The binder covers a stretch of a virion structural protein made of several strands and the loops beside them. Aliphatic and aromatic side chains lie on this surface among polar and acidic ones. The binder is a helical minibinder of 88 residues.

Target sequence: MTEEIIETTAPGPYFRFANEAAWVTAAKAAGFYVNVTDDEGVESEVLQAYTSAHAIDVIGTLYNDDGVYDEEGEVITPPTVMPGWHVNYLGDLPDGWGDYEVSPESPHRIFA

Starting binder: SRAEEQYLRMQFYIQIGEWMKSEEGFRIVIFVIRKVSEFVDAEKLLERVEEKGKMNPLELNELIKYLKSLSDEEFEEVVREAEEAAAQ

This is the structural model for those sequences.
Amino acid sequence: MTEEIIETTAPGPYFRFANEAAWVTAAKAAGFYVNVTDDEGVESEVLQAYTSAHAIDVIGTLYNDDGVYDEEGEVITPPTVMPGWHVNYLGDLPDGWGDYEVSPESPHRIFA
Amino acid sequence: SRAEEQYLRMQFYIQIGEWMKSEEGFRIVIFVIRKVSEFVDAEKLLERVEEKGKMNPLELNELIKYLKSLSDEEFEEVVREAEEAAAQ
Repeated sequence: MTEEIIETTAPGPYFRFANEAAWVTAAKAAGFYVNVTDDEGVESEVLQAYTSAHAIDVIGTLYNDDGVYDEEGEVITPPTVMPGWHVNYLGDLPDGWGDYEVSPESPHRIFA
Repeated sequence: SRAEEQYLRMQFYIQIGEWMKSEEGFRIVIFVIRKVSEFVDAEKLLERVEEKGKMNPLELNELIKYLKSLSDEEFEEVVREAEEAAAQ
């Protein structure tokens, strides 16, 4: 069982979508999903997160803080969840993505 | 600073995308996979990519997953040596 640690992350740029499904819809509309056939002939549609033109780090949940714990490691106050599904994006913005941009004051995330 | 390292990592992933555009650059990508294999078990990915002479988006995602698993020190070593190899 792996324990997840929440840490301060970069201040931006972040983009917030209503939920995972909304993110996938927007990413497909922007052309970030591609079809791939593997060596066994199995076809799948995958997020092309990294190219010479862009990098997409899919975060999902951002937190406002890392929470408060007692000396024994028990949760006193859980971290506050930011609504939505977040990604970190580098590259020229797809049309309309300016509407998704957010600048959280104190972003925290779980790093893989 | 985990935040600073995150941006450096994303910039390197874009650089790999640039190297993927040419035969010369692709040799650097192979070098990256070999170097990554010193820290994690990426030998199956290396075999497939070397045999095919190309890398599809699933395989690129797999390589990036390996790179994300490296410590900051391991990652910085991979970057430094890849850039030196590219400069030759």

All structures here are computed, and each effect reflects how a model rates its predicted interface, with nothing measured in the laboratory.

At the outset, the binder's first helix lies across target Ala55, Asp57, Leu90 and Phe111, while its fourth helix meets target Val34, Val36, Val46 and Tyr50. Each round makes substitutions in the binder and compares the result with the baseline, the best design so far.

Round 1 makes Arg2→His, which is predicted to be beneficial. At the start of the first helix, both side chains pack against target Phe111. A histidine ring may suit an aromatic neighbour, though the unchanged contact does not explain the gain. His2 enters the baseline.

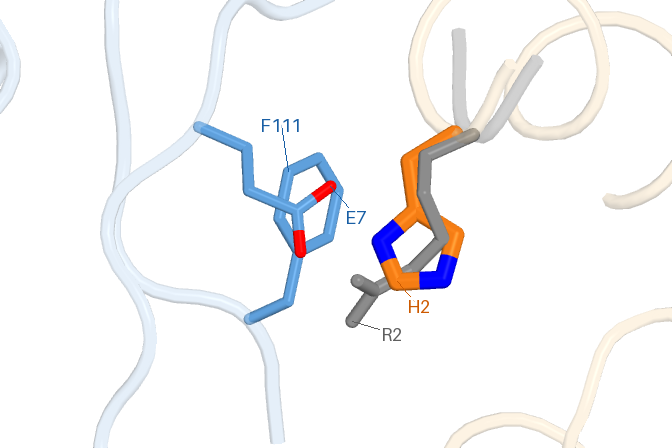
Arg2→His beside target Glu7 and Phe111, with the old side chain gray, the new one orange and target residues blue. Dashes in these pictures mark polar contacts in a single prediction; only those that persist from model to model count as bonds in the text.

In round 2, Ile14→Trp leaves the binder far less likely to bind, by the model. Ile14, on the first helix, nestles against target Ser52, His54, Ala55 and Leu90. With tryptophan the model cannot place the binder reliably, suggesting that the large indole does not fit.

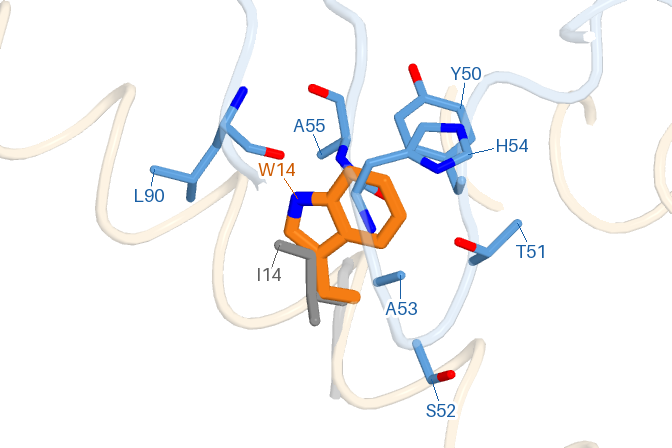
Ile14→Trp, overlaid on the earlier pose, among target Ser52, His54, Ala55 and Leu90.

Round 3 tries Met10→Asp, and the prediction is strongly deleterious. Methionine reaches from the first helix to target Ala55, Asp57, Asn88 and Leu90, whereas aspartate keeps only Ala55. Binder Lys68 also loses its salt bridge to target Asp57. Trading a long nonpolar chain for a short acid probably sacrifices packing and brings like charges together.

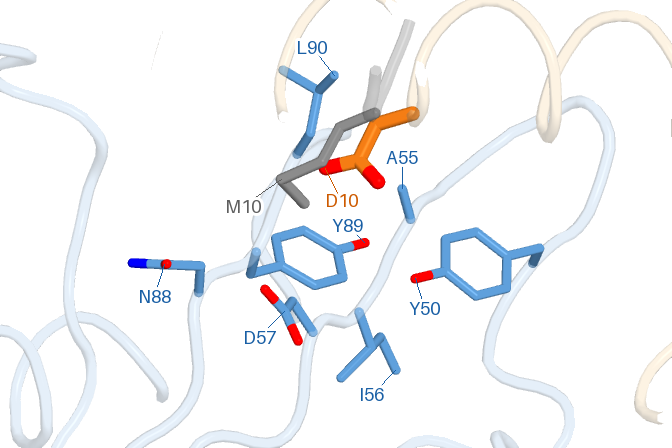
Met10→Asp near target Ala55, Asp57, Asn88 and Leu90.

With Pro57→Phe in round 4, the design is much less likely to bind, by the model. Proline opens the fourth helix and rests on target Val34 and Val36. Phenylalanine adds target Val46 and Gln48, but the binder moves, and its Asn56, Leu58 and Asn61 lose contacts, including Asn61's hydrogen bond to the backbone of target Leu47. The ring seems to gain its contacts at its neighbours' expense.

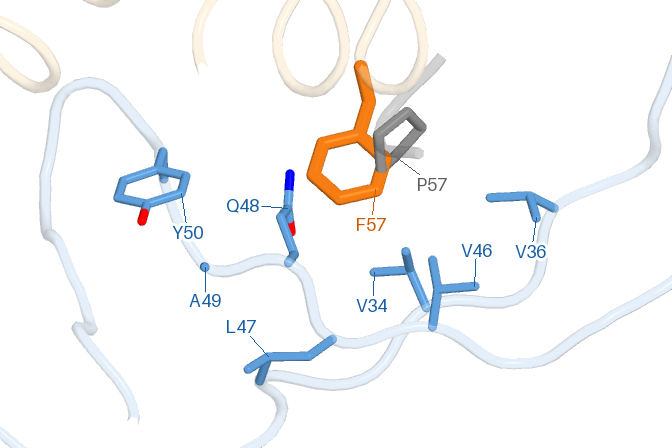
Pro57→Phe against target Val34, Val36, Val46 and Gln48.

Round 5 combines Ala3→Arg, Met10→His and Ile14→Leu, a set predicted to be highly deleterious. Arg3 gives up alanine's contact with target Thr9. His10 hydrogen-bonds to target Asp57 and touches Pro11 but leaves Ala55, Asn88 and Leu90, while Leu14 loses target Ser52. Thinner packing along the first helix is a plausible cause, though no single substitution can be blamed.

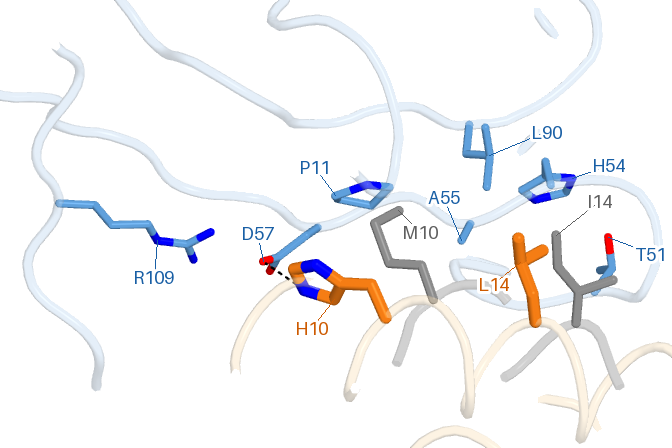
Met10→His and Ile14→Leu near target Pro11, His54, Ala55, Asp57 and Leu90.

His2→Asp, in round 6, is predicted to be neutral. Aspartate drops the contact with target Phe111 and finds no lasting replacement, so that contact appears dispensable at this position. The baseline keeps His2.

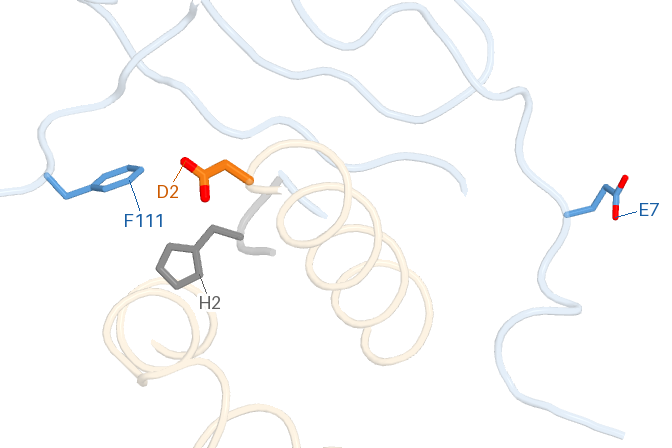
His2→Asp beside target Glu7 and Phe111.

Round 7 introduces Leu58→Lys, and the binder becomes more likely to bind, by the model. Both residues pack from the fourth helix onto target Val46. Lysine's hydrocarbon stem can preserve that packing while its charged tip stays in water, but no new contact accounts for the improvement. Lys58 is carried forward.

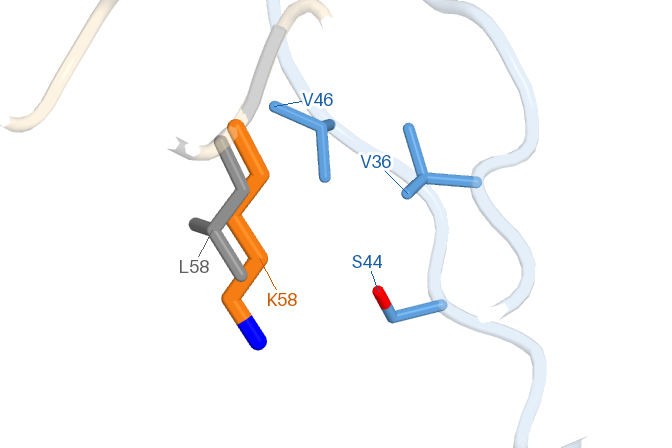
Leu58→Lys near target Val36, Ser44 and Val46.

In round 8, His2→Arg, Tyr7→Arg and Lys68→Glu together are predicted to be beneficial. Arg2 restores packing on target Phe111, which histidine has lost in this baseline. Arg7 gives up tyrosine's contact with target Pro11, keeps Leu90 and hydrogen-bonds to the backbone of Gly12. Glu68, on the fourth helix, forfeits both a hydrogen bond to target Tyr50 and the salt bridge to Asp57. The new backbone bond may help offset these losses, but the credit belongs to the set, and all three join the baseline.

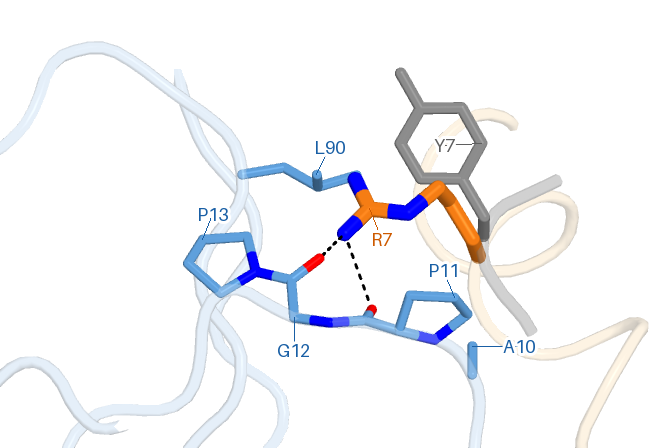
Tyr7→Arg beside target Pro11, Gly12 and Leu90.

Round 9 tests Ser69→Lys, with a neutral predicted effect. Neither side chain at this fourth-helix position makes a persistent contact with the target, so the added charge presumably has nothing to act on. Ser69 stays.

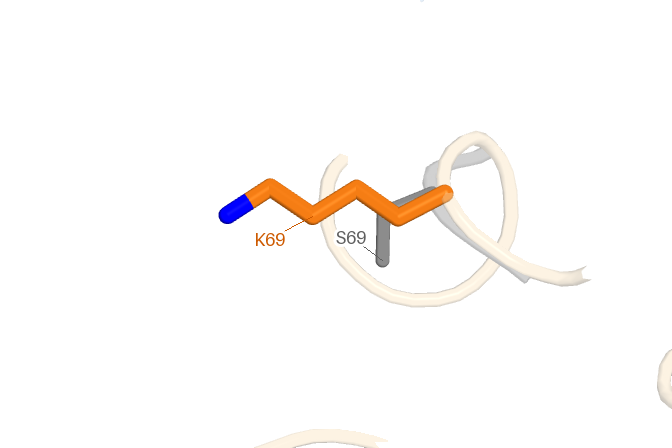
Ser69→Lys, with no target residue near enough to draw.

Ile14→Met, Glu23→Pro and Glu68→Lys make the round 10 design far less likely to bind, by the model. Met14 exchanges target Ser52 for Ala53, and Lys68 recovers its bonds to target Tyr50 and Asp57. Position 23 stays clear of the target, but proline could disturb the second helix, where it sits. The causes cannot be separated, although regaining a salt bridge is evidently not enough to carry the set.

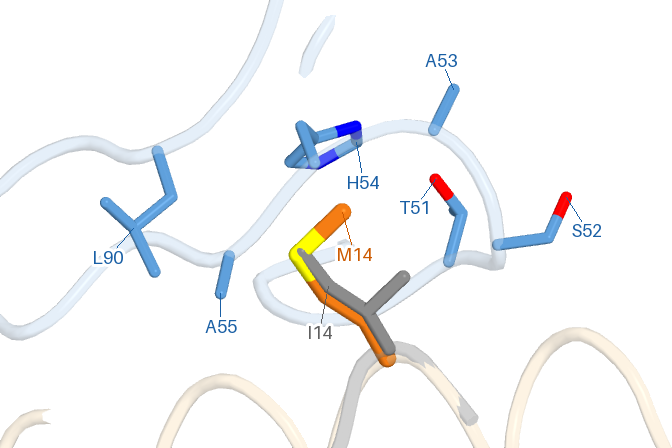
Ile14→Met among target Ser52, Ala53, His54, Ala55 and Leu90.

For Asn56→Tyr in round 11, the predicted effect is severely deleterious. Asn56 lies in the loop leading into the fourth helix and touches target Val36. The tyrosine variant has no dependable docked arrangement, perhaps because the ring crowds the target or the loop needs asparagine to keep its shape.

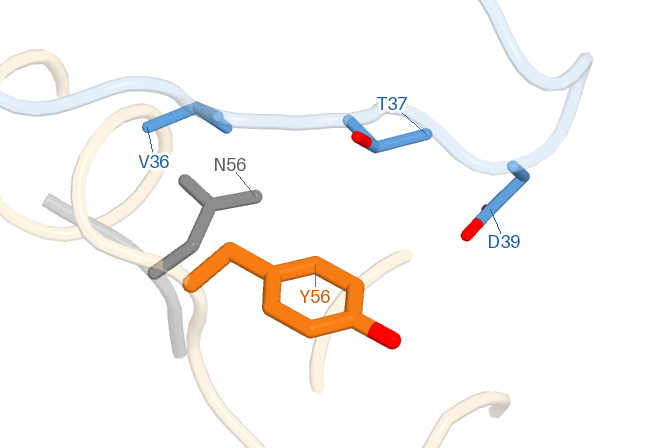
Asn56→Tyr, overlaid on the earlier pose, near target Val36, Thr37 and Asp39.

Round 12 brings Gln11→Trp, which is predicted to be deleterious. Glutamine, on the first helix, only grazes target Leu90, and tryptophan packs against it. Binder Arg7 and Lys58 also gain contacts, but Leu60 comes away from target Tyr50. That loss may matter, though the contacts give no clear explanation.

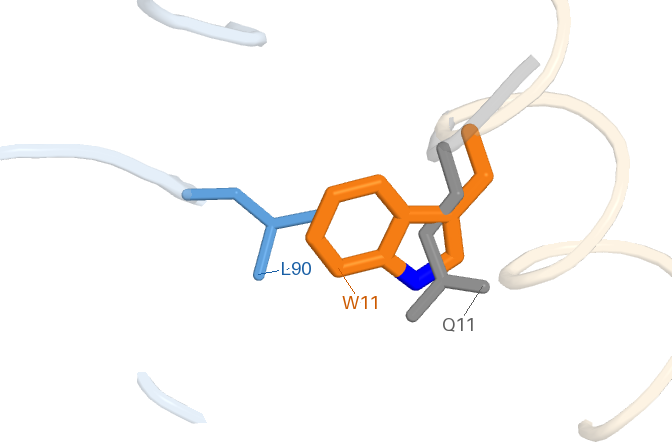
Gln11→Trp next to target Leu90.

After Glu18→Met in round 13, the design is less likely to bind, by the model. Both side chains lie against target Ser52, but farther back along the first helix, binder Gln6 loses its hydrogen bond to target Asp57. The helix may settle differently, and methionine has little obvious to gain beside a polar serine.

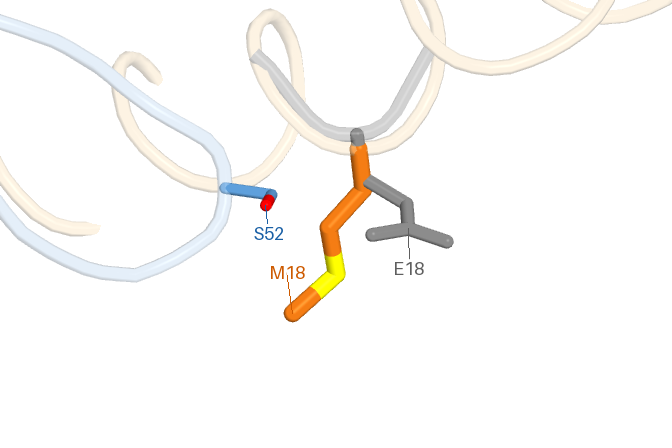
Glu18→Met next to target Ser52.

Round 14 joins Arg7→Pro, Met10→Phe and Lys52→His, and the combination is predicted to be strongly deleterious. Pro7 touches target Ala10 but loses Gly12 and Leu90, and proline fits poorly within a helix. Phe10 trades target Asn88 and Leu90 for Tyr50 and Ile56, while binder Ile14 loses most of its partners. His52, on the third helix, gains a hydrogen bond to target Asp39, which apparently cannot make up for the disruption along the first helix.

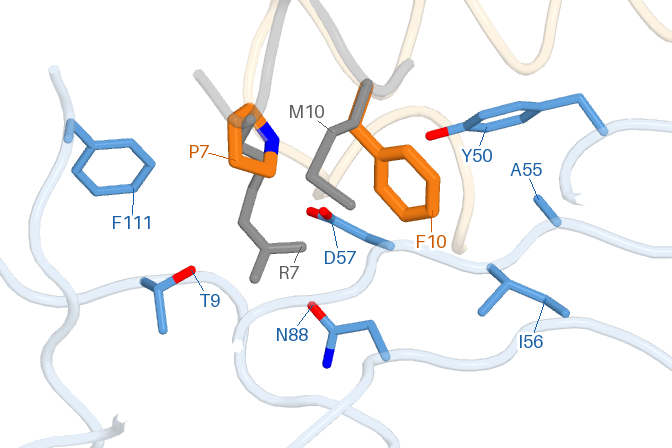
Met10→Phe and Arg7→Pro, with the old binder overlaid on the new pose, near target Thr9, Tyr50, Ala55, Asp57 and Asn88.

Gln6→His, the round 15 substitution, makes the design much less likely to bind, by the model. Histidine keeps glutamine's hydrogen bond to target Asp57 and its packing on Phe111, but binder Met10 loses target Asn88. The stiffer ring may nudge the helix, yet such modest contact changes do not explain so large a drop.

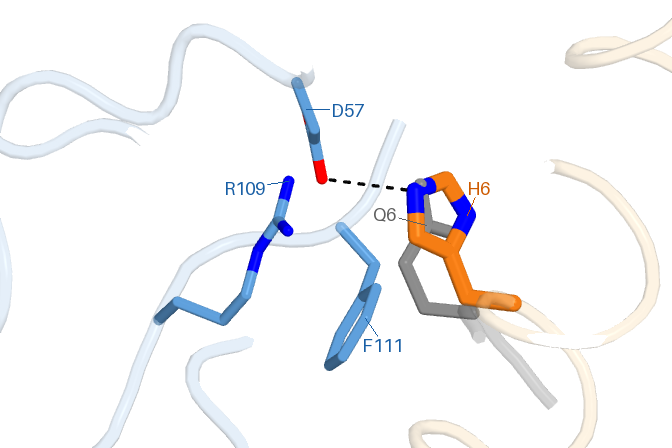
Gln6→His among target Asp57, Arg109 and Phe111.

In round 16, Pro57→Ser is predicted to be very deleterious. Serine only brushes the target valines that proline packs against. Since phenylalanine also fares badly here, the site seems to call for proline's compact nonpolar ring, and possibly its rigidity at the start of the helix.

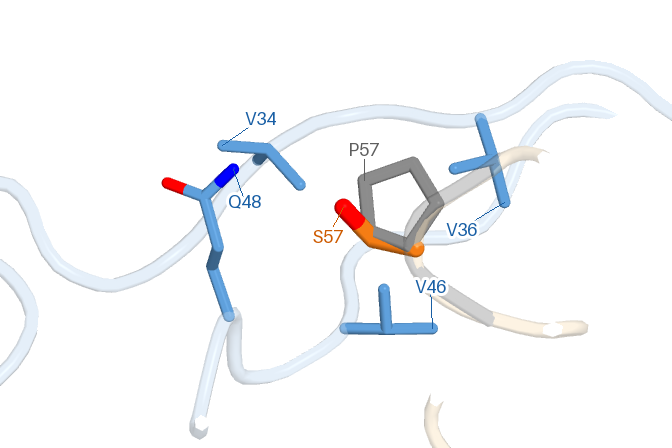
Pro57→Ser near target Val34, Val36, Val46 and Gln48.

Round 17 makes Arg2→Lys, Glu18→Asn and Leu60→Arg, giving a design far less likely to bind, by the model. Lys2 leaves target Phe111, and Asn18 scarcely reaches target Ser52. Arg60, on the fourth helix, retains leucine's packing on target Tyr50 and adds a hydrogen bond to its backbone. However, the binder repositions, with Gln6 slipping off target Phe111 and Lys58 off target Val46. Any of the three could contribute.

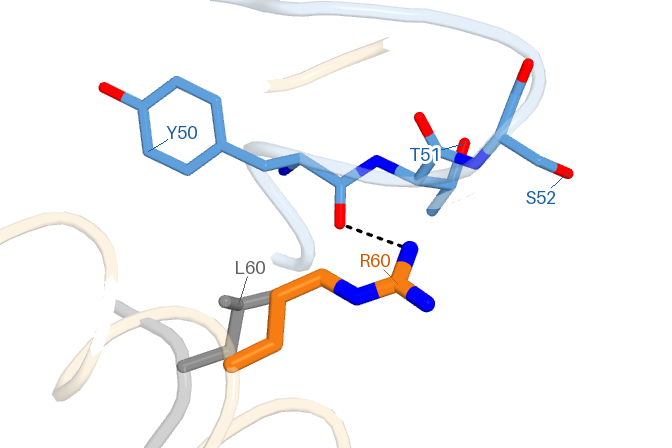
Leu60→Arg beside target Tyr50, Thr51 and Ser52.

Ala3→Glu, Gln6→Arg and Lys58→Leu come together in round 18, with a strongly deleterious predicted result. Glu3 loses target Thr9 and Phe111. Arg6 forms a salt bridge to target Asp57 but also approaches the positive charge of target Arg109. Leu58 touches target Val36 instead of Val46, and the binder sits differently. Repulsion and the reversal of round 7 may both play a part.

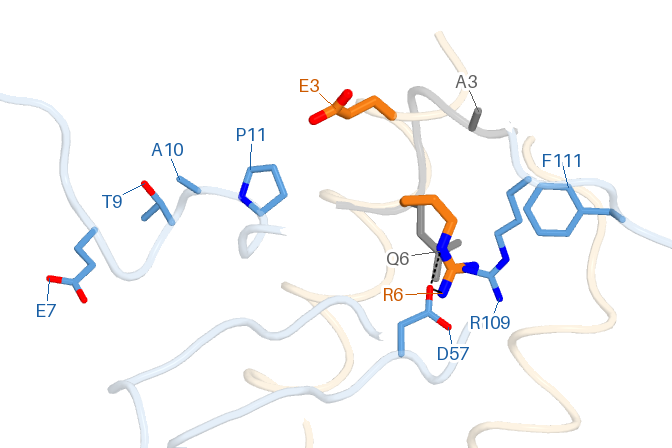
Gln6→Arg and Ala3→Glu near target Thr9, Pro11, Asp57, Arg109 and Phe111.

Round 19 tries Ala3→Tyr, which is predicted to be neutral. Alanine touches target Thr9 and Phe111. Tyrosine packs on target Ala10, Arg109 and Phe111 and hydrogen-bonds to the backbone of Pro107 and Arg109. There appears to be room at this end of the helix, but the extra contacts bring no computed advantage, so Ala3 remains.

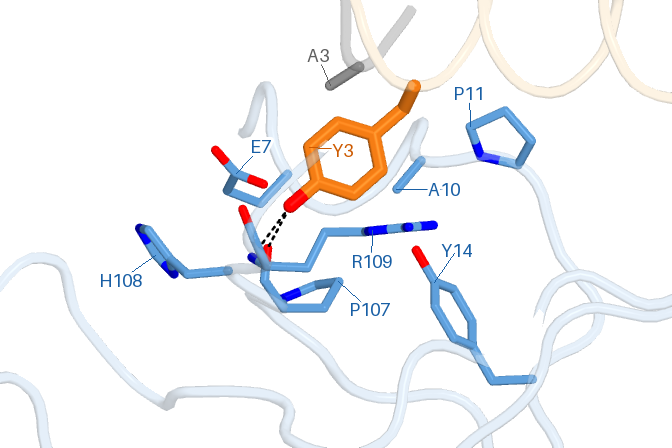
Ala3→Tyr near target Ala10, Pro107 and Arg109.

The best design overall is the baseline from round 8, which is far more likely to bind than the starting design, by the model, and has a confidently predicted interface. It carries Tyr7→Arg, Leu58→Lys and Lys68→Glu, with position 2 back at arginine.

Final binder: SRAEEQRLRMQFYIQIGEWMKSEEGFRIVIFVIRKVSEFVDAEKLLERVEEKGKMNPKELNELIKYLESLSDEEFEEVVREAEEAAAQ

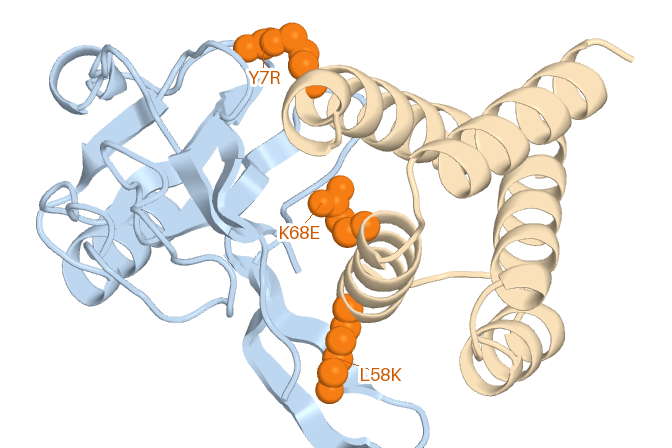
The final complex, with the target pale blue, the binder pale orange and side chains that differ from the start as orange spheres.

For this target, the predictions favor a close fit in two regions. On the binder's first helix, they favor a flexible nonpolar Met10 across target Ala55, Asp57, Asn88 and Leu90, with a compact, branched Ile14 beside it. Polar residues flank this pair: Gln6 bonds to target Asp57, Glu18 meets target Ser52, and Arg7, supported only as part of a set, reaches the backbone of target Gly12.

Around the fourth helix, they favor a small Asn56 and a compact Pro57 at the target's valines, with the long Lys58 on target Val46. The best design also keeps binder Tyr13, Leu60 and Ile64 against target Tyr50, and Asn61 bonded to the backbone of target Leu47. Binder positions 2, 3 and 69 tolerate some variation.

The predictions argue against bulky aromatics at binder positions 11, 14, 56 and 57, an acid at 10, histidine at 6, methionine at 18 and serine at 57. They give no automatic reward for an extra hydrogen bond or salt bridge, and tend to favor designs that leave the packing in both regions intact.